# Shaping a minibinder for a Roadblock/LAMTOR2 protein

The binder covers a helical surface rich in methionine and leucine, bordered by charged residues and a loop bearing two arginines. This surface belongs to the target, a Roadblock/LAMTOR2 domain-containing protein from Nitrososphaerota.

Target sequence, possibly one domain of the protein: MSVIVSEESGILSREIMSSEIEFICLINTRGRLVDSLGIDCIDMPQSSREMFFMKIALRNSMQRDFDDYLGHVDYCMTQRGNKKFITIPLSDKNTILAVIDKESNQNNVILNIIEMVRRNEQDLDKNILEVKS

Starting binder, 72 residues: SIFDKLKNGDLGDVPKDDLKAVVKEVVEADEDYDELVAELAKHGLTKANALKLYQVVLIVMVEGLDSPVFDN

Predicted starting complex, target first:
């Protein structure tokens, strides 16, 4: 069993996957994918794909500008073609991106992701306390 | 200085070689947007200045320093 002491804590677990989530990934502040689950359905050339993730990270950063007035962003969603792209900013400034079908109910997906994040943060706190050298 | 030129907000007015040098430095440092904002603030630059510059940085990260983004 590995001790979680890094940013790659494994926040994306199989329990977060549901029949509605086609693809889910963790994007760091530099726009790099650091973890993913599911079938990658983001079909675009590699350079455009890299730009897509970088601009998700940038958007998250820009939205924090208004937190003092409007509160923390819980989630954002865009609908394009037959997909919904849901982004959930994390307390460490990373971003979860989840891709679901246009006809899927995003509310349950969003709630499940937020709950999984809360559980992961509790587990990280426990593991940090258990790492004693 | 390059920072004075950046304050005007229109990157098209910045000499091509000066803009490339700043962008290259940001790319090589692997800075994210928040880090760039903090650095530019030391020189009196706003978040709006940083955003315009960082959008060019992103293009260069993908396309390289010979990107047509520097061509007017």
């Amino acid at each position: 069993m590995s001790v979680i002491v890094s940013e790659e804590s494994g926040i994306l677990s199989r329990e977060i996957m549901s029949s509605e989530i086609e693809f889910i990934c963790l994007i760091n502040t530099r726009g790099r994918l650091v973890d993913s689950l599911g079938i990658d359905c983001i079909d675009m050339p590699q350079s455009s794909r890299e730009m897509f993730f970088m601009k998700i990270a940038l958007r998250n950063s820009m939205q924090r500008d208004f937190d003092d007035y409007l509160g923390h962003v819980d989630y954002c969603m865009t609908q394009r073609g037959n997909k919904k792209f849901i982004t959930i900013p994390l307390s460490d400034k990373n971003t979860i991106l989840a891709v679901i079908d246009k006809e899927s109910n995003q509310n349950n997906v969003i709630l499940n992701i937020i709950e999984m994040v809360r559980r992961n943060e509790q587990d990280l706190d426990k593991n940090i306390l258990e790492v004693k050298s | 200085s390059i920072f004075d030129k950046l304050k005007n907000g229109d990157l098209g007015d910045v000499p091509k070689d000066d803009l490339k040098a700043v962008v290259k430095e940001v790319v090589e440092a692997d800075e994210d947007y928040d880090e760039l904002v903090a650095e530019l603030a030391k020189h009196g630059l706003t978040k709006a200045n940083a955003l315009k510059l960082y959008q060019v940085v992103l293009i260069v990260m993908v396309e390289g320093l010979d990107s047509p983004v520097f061509d007017n």

Every structure and effect described here comes from computer prediction, not measurement. Each round mutates the parent, meaning the best binder so far.

## Round 1

Binder L58, in helix 4, rests against target M51 and M54. Does L to M at position 58 disrupt association?

No, predicted association improves, and this variant becomes the parent. Methionine keeps both contacts and adds target L58, probably because its longer, flexible chain reaches further across the hydrophobic patch.

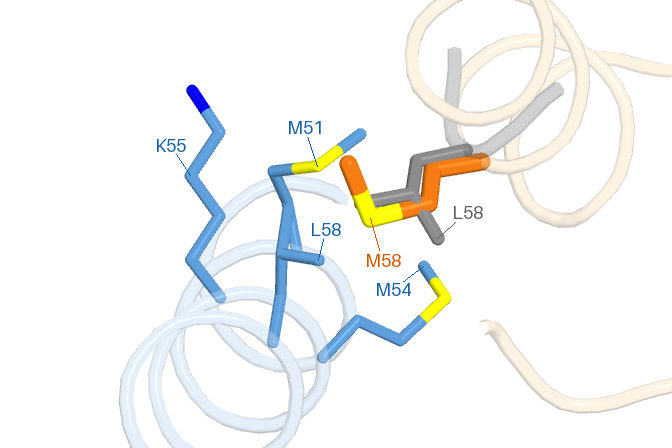
L to M at position 58 beside target M51, M54, K55 and L58, with the old side chain gray, the new one orange and target residues blue. Throughout, dashed lines are the polar contacts of just the one model drawn; the text goes by what most predictions agree on, which may be fewer bonds.

## Round 2

Binder Y54, in helix 4, only grazes target L58. True or false: Y to S at position 54 weakens binding.

True, predicted binding is far weaker, and the parent stays. The variant cannot be placed reliably on the target, suggesting that the ring matters more than its light contact implies.

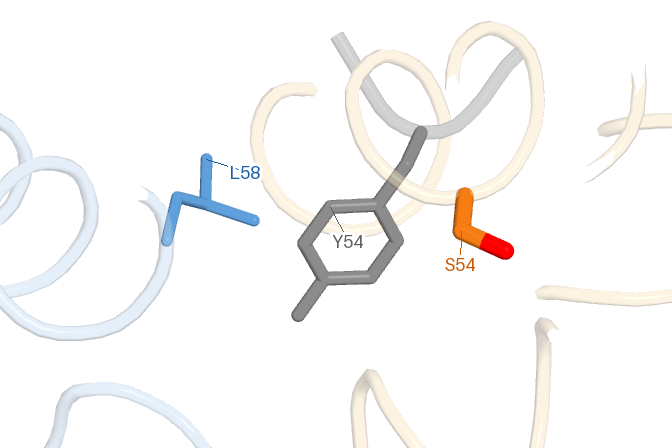
Y to S at position 54, near target L58.

## Round 3

Binder M61, in helix 4, lies against target M54. Does M to H at position 61 hurt binding?

No, it helps greatly in the prediction and is carried forward. Histidine still meets target M54. Elsewhere, binder D30 and Y54 settle against target R30 and L58 respectively, while binder K47 loses its packing with target D65 but keeps their salt bridge. The compact, polar ring may let the whole binder seat better.

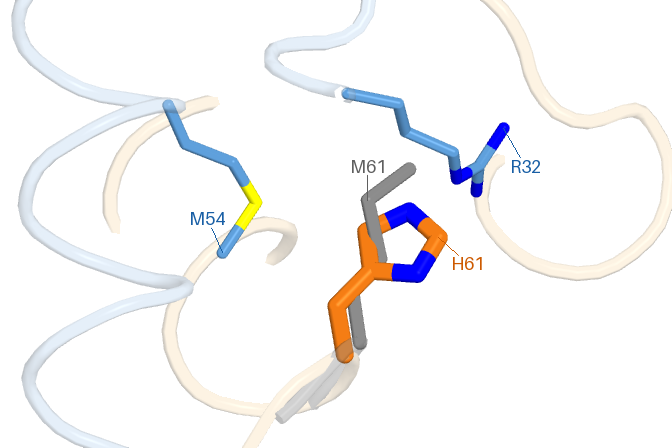
M to H at position 61, near target R32 and M54.

## Round 4

Binder I2, in helix 1, has no consistent target contact, while H61 touches target M54. Does a variant with I to V at position 2 and H to F at position 61 outperform the parent?

No, it is predicted to bind far worse, and both mutations are dropped. Phenylalanine touches target R32 and M54, but binder D32 loses its salt bridge to target R30. A nonpolar ring may unsettle this charged edge, though the two mutations' effects cannot be separated.

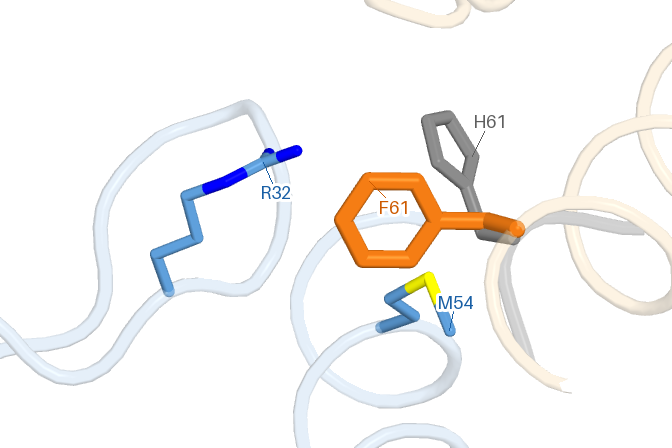
H to F at position 61, near target R32 and M54.

## Round 5

Binder Y33, in helix 3, leans on target L58 and S61. Does Y to L at position 33 disrupt association?

Yes, predicted association is severely disrupted, so tyrosine stays. No dependable bound arrangement emerges. Leucine is hydrophobic too, so the site seems to need something more, perhaps tyrosine's reach or flat ring.

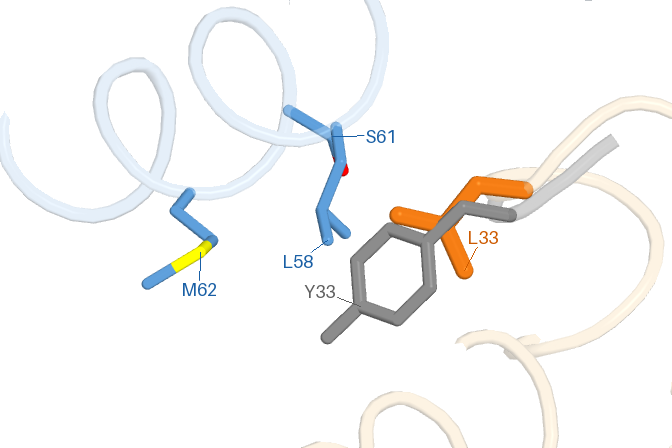
Y to L at position 33, near target L58, S61 and M62.

## Round 6

Binder Y33 contacts target L58 and S61, and K47, in helix 4, forms a salt bridge with target D65. True or false: Y to N at position 33 with K to A at position 47 makes a weaker binder.

True, modelled binding is much weaker, and neither is kept. The binder's placement becomes uncertain. Losing the ring and losing the charge could both contribute.

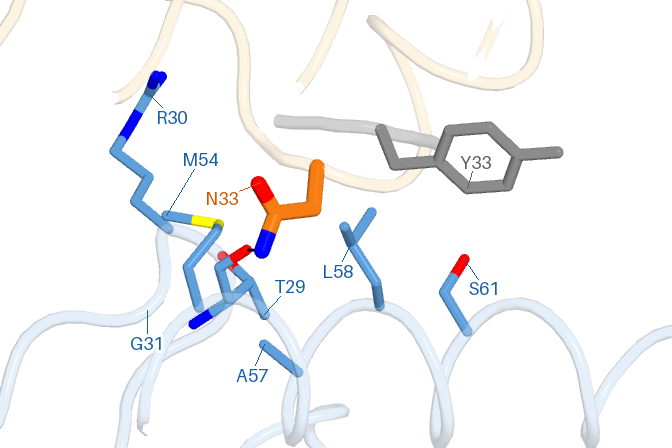
Y to N at position 33, with target residues including T29, R30, L58 and S61.

## Round 7

Binder K47 pairs with target D65, and Y54 sits against target L58. Does K to H at position 47 with Y to W at position 54 hurt binding?

Yes, it badly hurts predicted binding, and the parent stands. Histidine only brushes target D65, tryptophan still meets target L58, and binder D30 loses its packing against target R30. The missing salt bridge, the bulkier ring or both may be responsible.

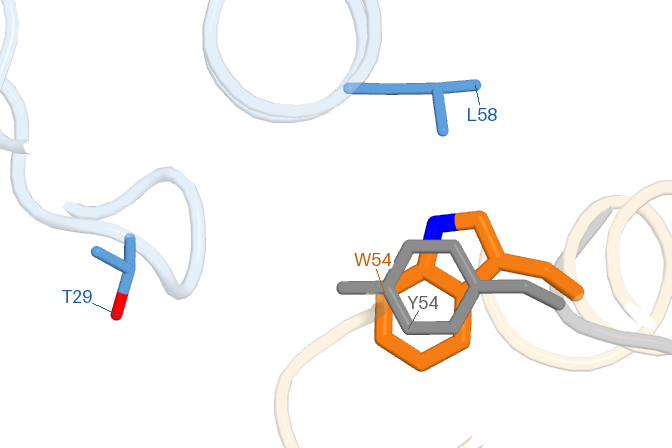
Y to W at position 54, near target T29 and L58.

## Round 8

Binder Y33 lies on target L58 and S61, while K47 pairs with target D65. Does a variant with Y to V at position 33 and K to N at position 47 outperform the parent?

No, its computed binding falls far short, and it is set aside. With no reliable model of the complex, this round alone cannot assign the loss to either mutation.

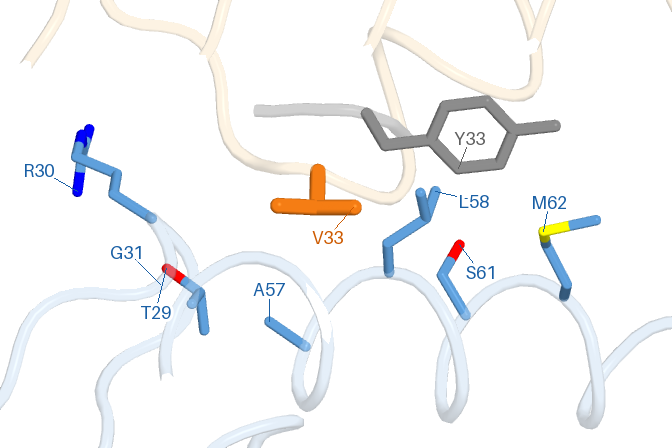
Y to V at position 33, with target residues including T29, R30, L58 and S61.

## Round 9

The parent's Y33 still touches target L58 and S61. Does Y to V at position 33 alone disrupt association?

Yes, predicted association drops sharply, and valine is rejected. The binder again finds no clear placement, even with K47 intact. Like leucine and asparagine, valine probably cannot cover the surface that tyrosine does.

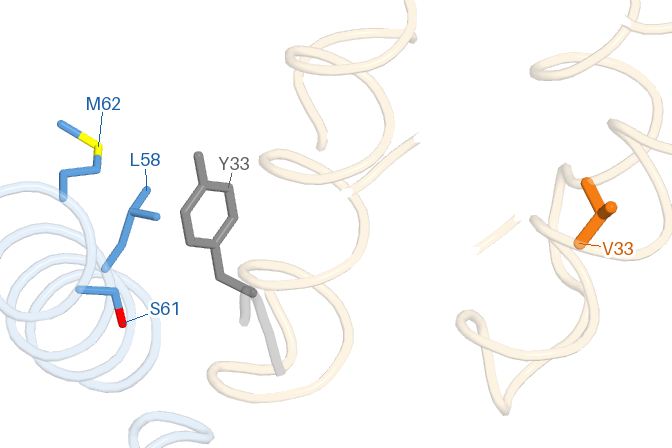
Y to V at position 33, laid onto the parent's pose beside target L58, S61 and M62.

## Round 10

Binder E31, in a loop, makes no lasting target contact, while L51, in helix 4, touches target L58 and M62. True or false: E to F at position 31 with L to Y at position 51 weakens binding.

False, predicted binding strengthens, and both mutations enter the parent. Binder F31 has no lasting contact either, Y51 keeps both of leucine's partners, and Y33 no longer rests on target S61. The broader ring at position 51 may cover the hydrophobic patch better, but neither mutation is tested alone.

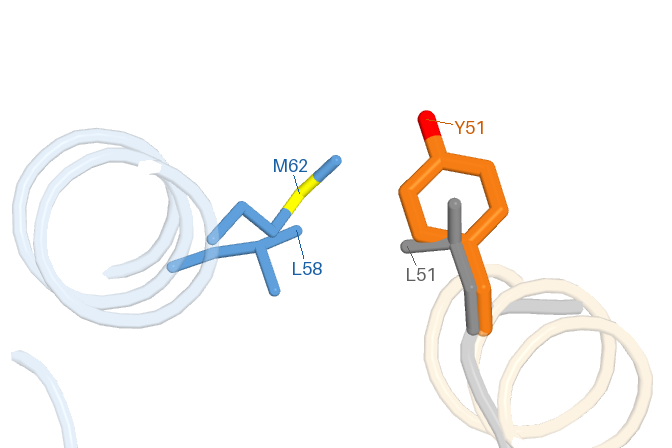
L to Y at position 51, near target L58 and M62.

## Round 11

Binder H61 rests against target M54. Does H to L at position 61 hurt binding?

Yes, it hurts predicted binding, so histidine remains. Leucine touches the same methionine, so the contacts do not explain the loss. With target R32 nearby, this spot may suit a polar ring better than a purely hydrophobic side chain.

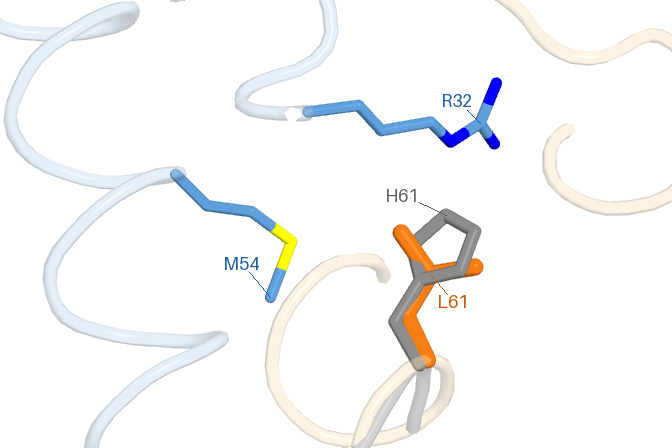
H to L at position 61, near target R32 and M54.

## Round 12

Binder D30, in a loop, forms salt bridges with target R30 and R32 and a backbone hydrogen bond with that same R30. Does D to N at position 30 improve on the parent?

No, the variant underperforms in predicted binding and is discarded. Asparagine lies against target R30 but makes none of those bonds. Its shape resembles aspartate's, which points to the missing negative charge as the cause.

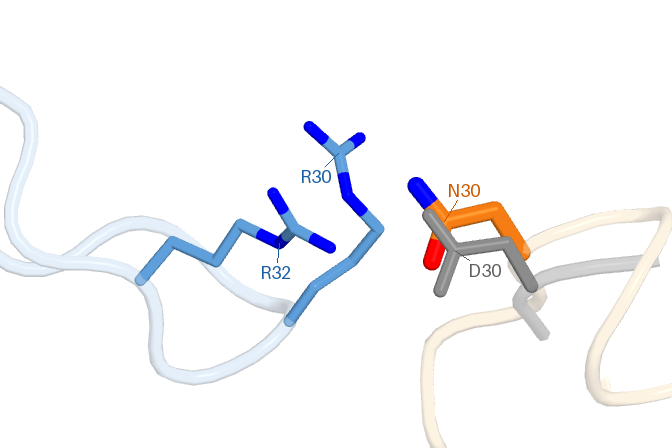
D to N at position 30, near target R30 and R32.

## Round 13

Binder K47 holds its salt bridge to target D65. Does K to H at position 47 alone disrupt association?

Yes, modelled association weakens, and lysine stays. Histidine scarcely reaches target D65, and binder D34 loses a hydrogen bond to target S61. Being shorter and mostly uncharged, histidine is probably a poor partner for the aspartate.

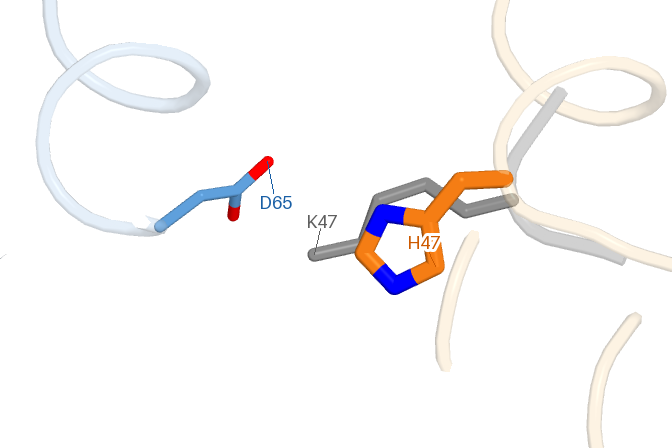
K to H at position 47, near target D65.

## Round 14

Binder Y54 presses against target L58. True or false: Y to E at position 54 makes a weaker binder.

True, it is predicted to be far weaker, and the parent is unchanged. No trustworthy bound structure results. Glutamate, like serine, removes an aromatic surface that may cover the target's leucine or support the binder's own fold.

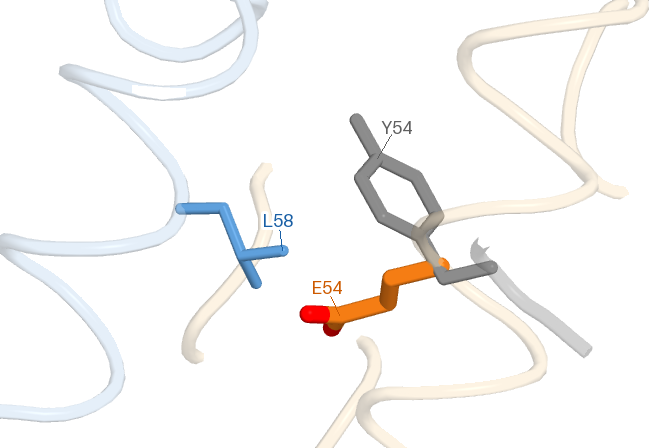
Y to E at position 54, near target L58.

## Round 15

Binder H61 contacts target M54, close to the target's arginine-bearing loop. Does H to E at position 61 hurt binding?

Yes, predicted binding suffers greatly, and the mutation is dropped. Glutamate keeps the M54 contact and meets target R30 in a new salt bridge. However, binder D32 and E35 lose their bridges to that arginine, and D30 loses its backbone hydrogen bond to it. The new acid appears to compete for a partner already well served.

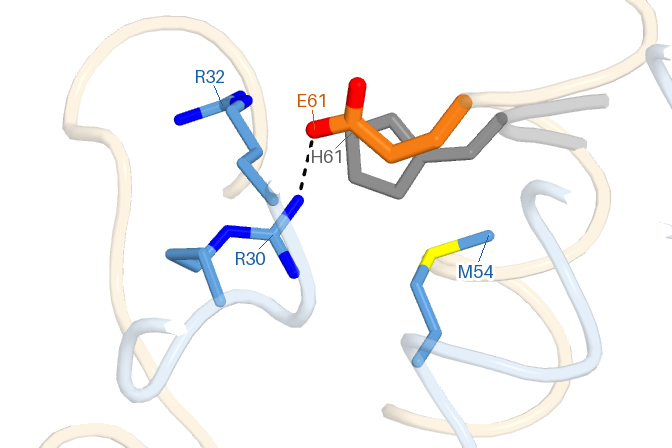
H to E at position 61, near target R30, R32 and M54.

## Round 16

Binder V26, in helix 2, has no persistent contact with the target. Does a variant with V to I at position 26 outperform the parent?

No, predicted binding is on par, and the parent is retained. Isoleucine makes no persistent contact either, so its extra carbon probably matters little.

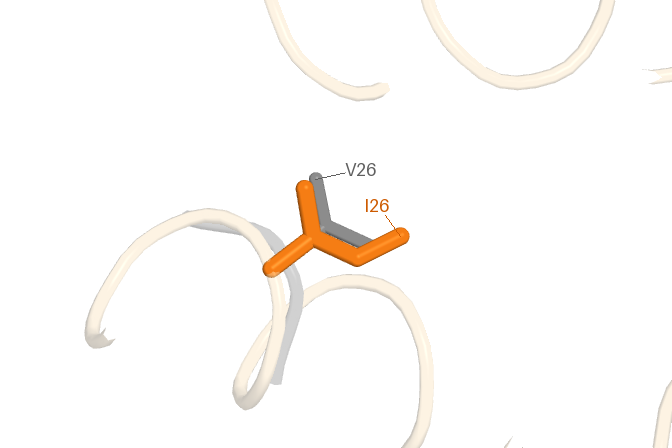
V to I at position 26, with no target residue close enough to draw.

## Round 17

Binder K47 offers its positive charge to target D65. Does K to I at position 47 disrupt association?

Yes, predicted association is heavily disrupted, and lysine is kept. Isoleucine has no stable target contact, and the hydrogen bond from binder D34 to target S61 disappears. As with histidine, losing the salt bridge may loosen neighbouring contacts.

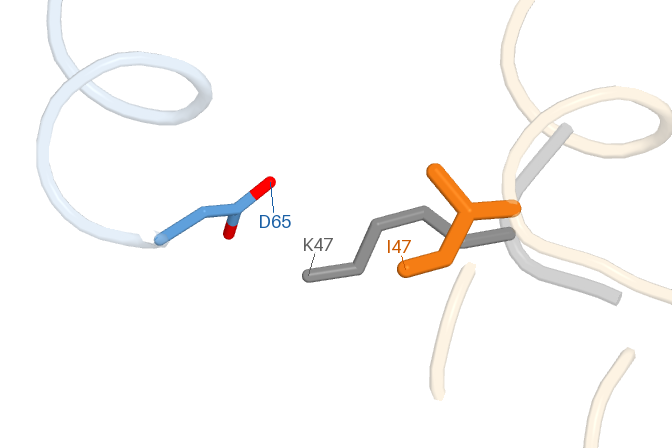
K to I at position 47, near target D65.

## Which design comes out best?

It is the round 10 design, predicted to bind far better than the start, with a confidently modelled interface. It carries E to F at position 31, L to Y at position 51, L to M at position 58 and M to H at position 61.

Final binder: SIFDKLKNGDLGDVPKDDLKAVVKEVVEADFDYDELVAELAKHGLTKANAYKLYQVVMIVHVEGLDSPVFDN

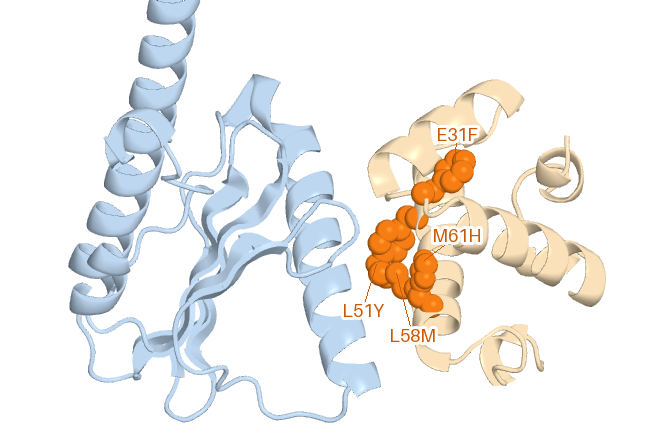
The final complex, with the target pale blue, the binder pale orange and side chains that differ from the start as orange spheres.

## What does this target want from a binder?

The predictions favor an aromatic, hydrophobic centre. Binder Y33, Y51 and Y54 gather around target L58, while the binder's flexible M58 spans target M51, M54, K55 and L58. Beside them, binder V62 meets target S47, and histidine is the best residue tried at position 61, against target M54.

Around that centre they favor complementary charges. Binder D30, D32 and E35 engage target R30, with D30 also reaching target R32. Binder D34 pairs with target R64, and the binder's long, positive K47 with target D65.

They disfavor smaller, nonaromatic residues at binder positions 33 and 54, loss of charge at 30 or 47, and either a purely hydrophobic or an acidic residue at 61, where a new salt bridge can come at the cost of existing ones.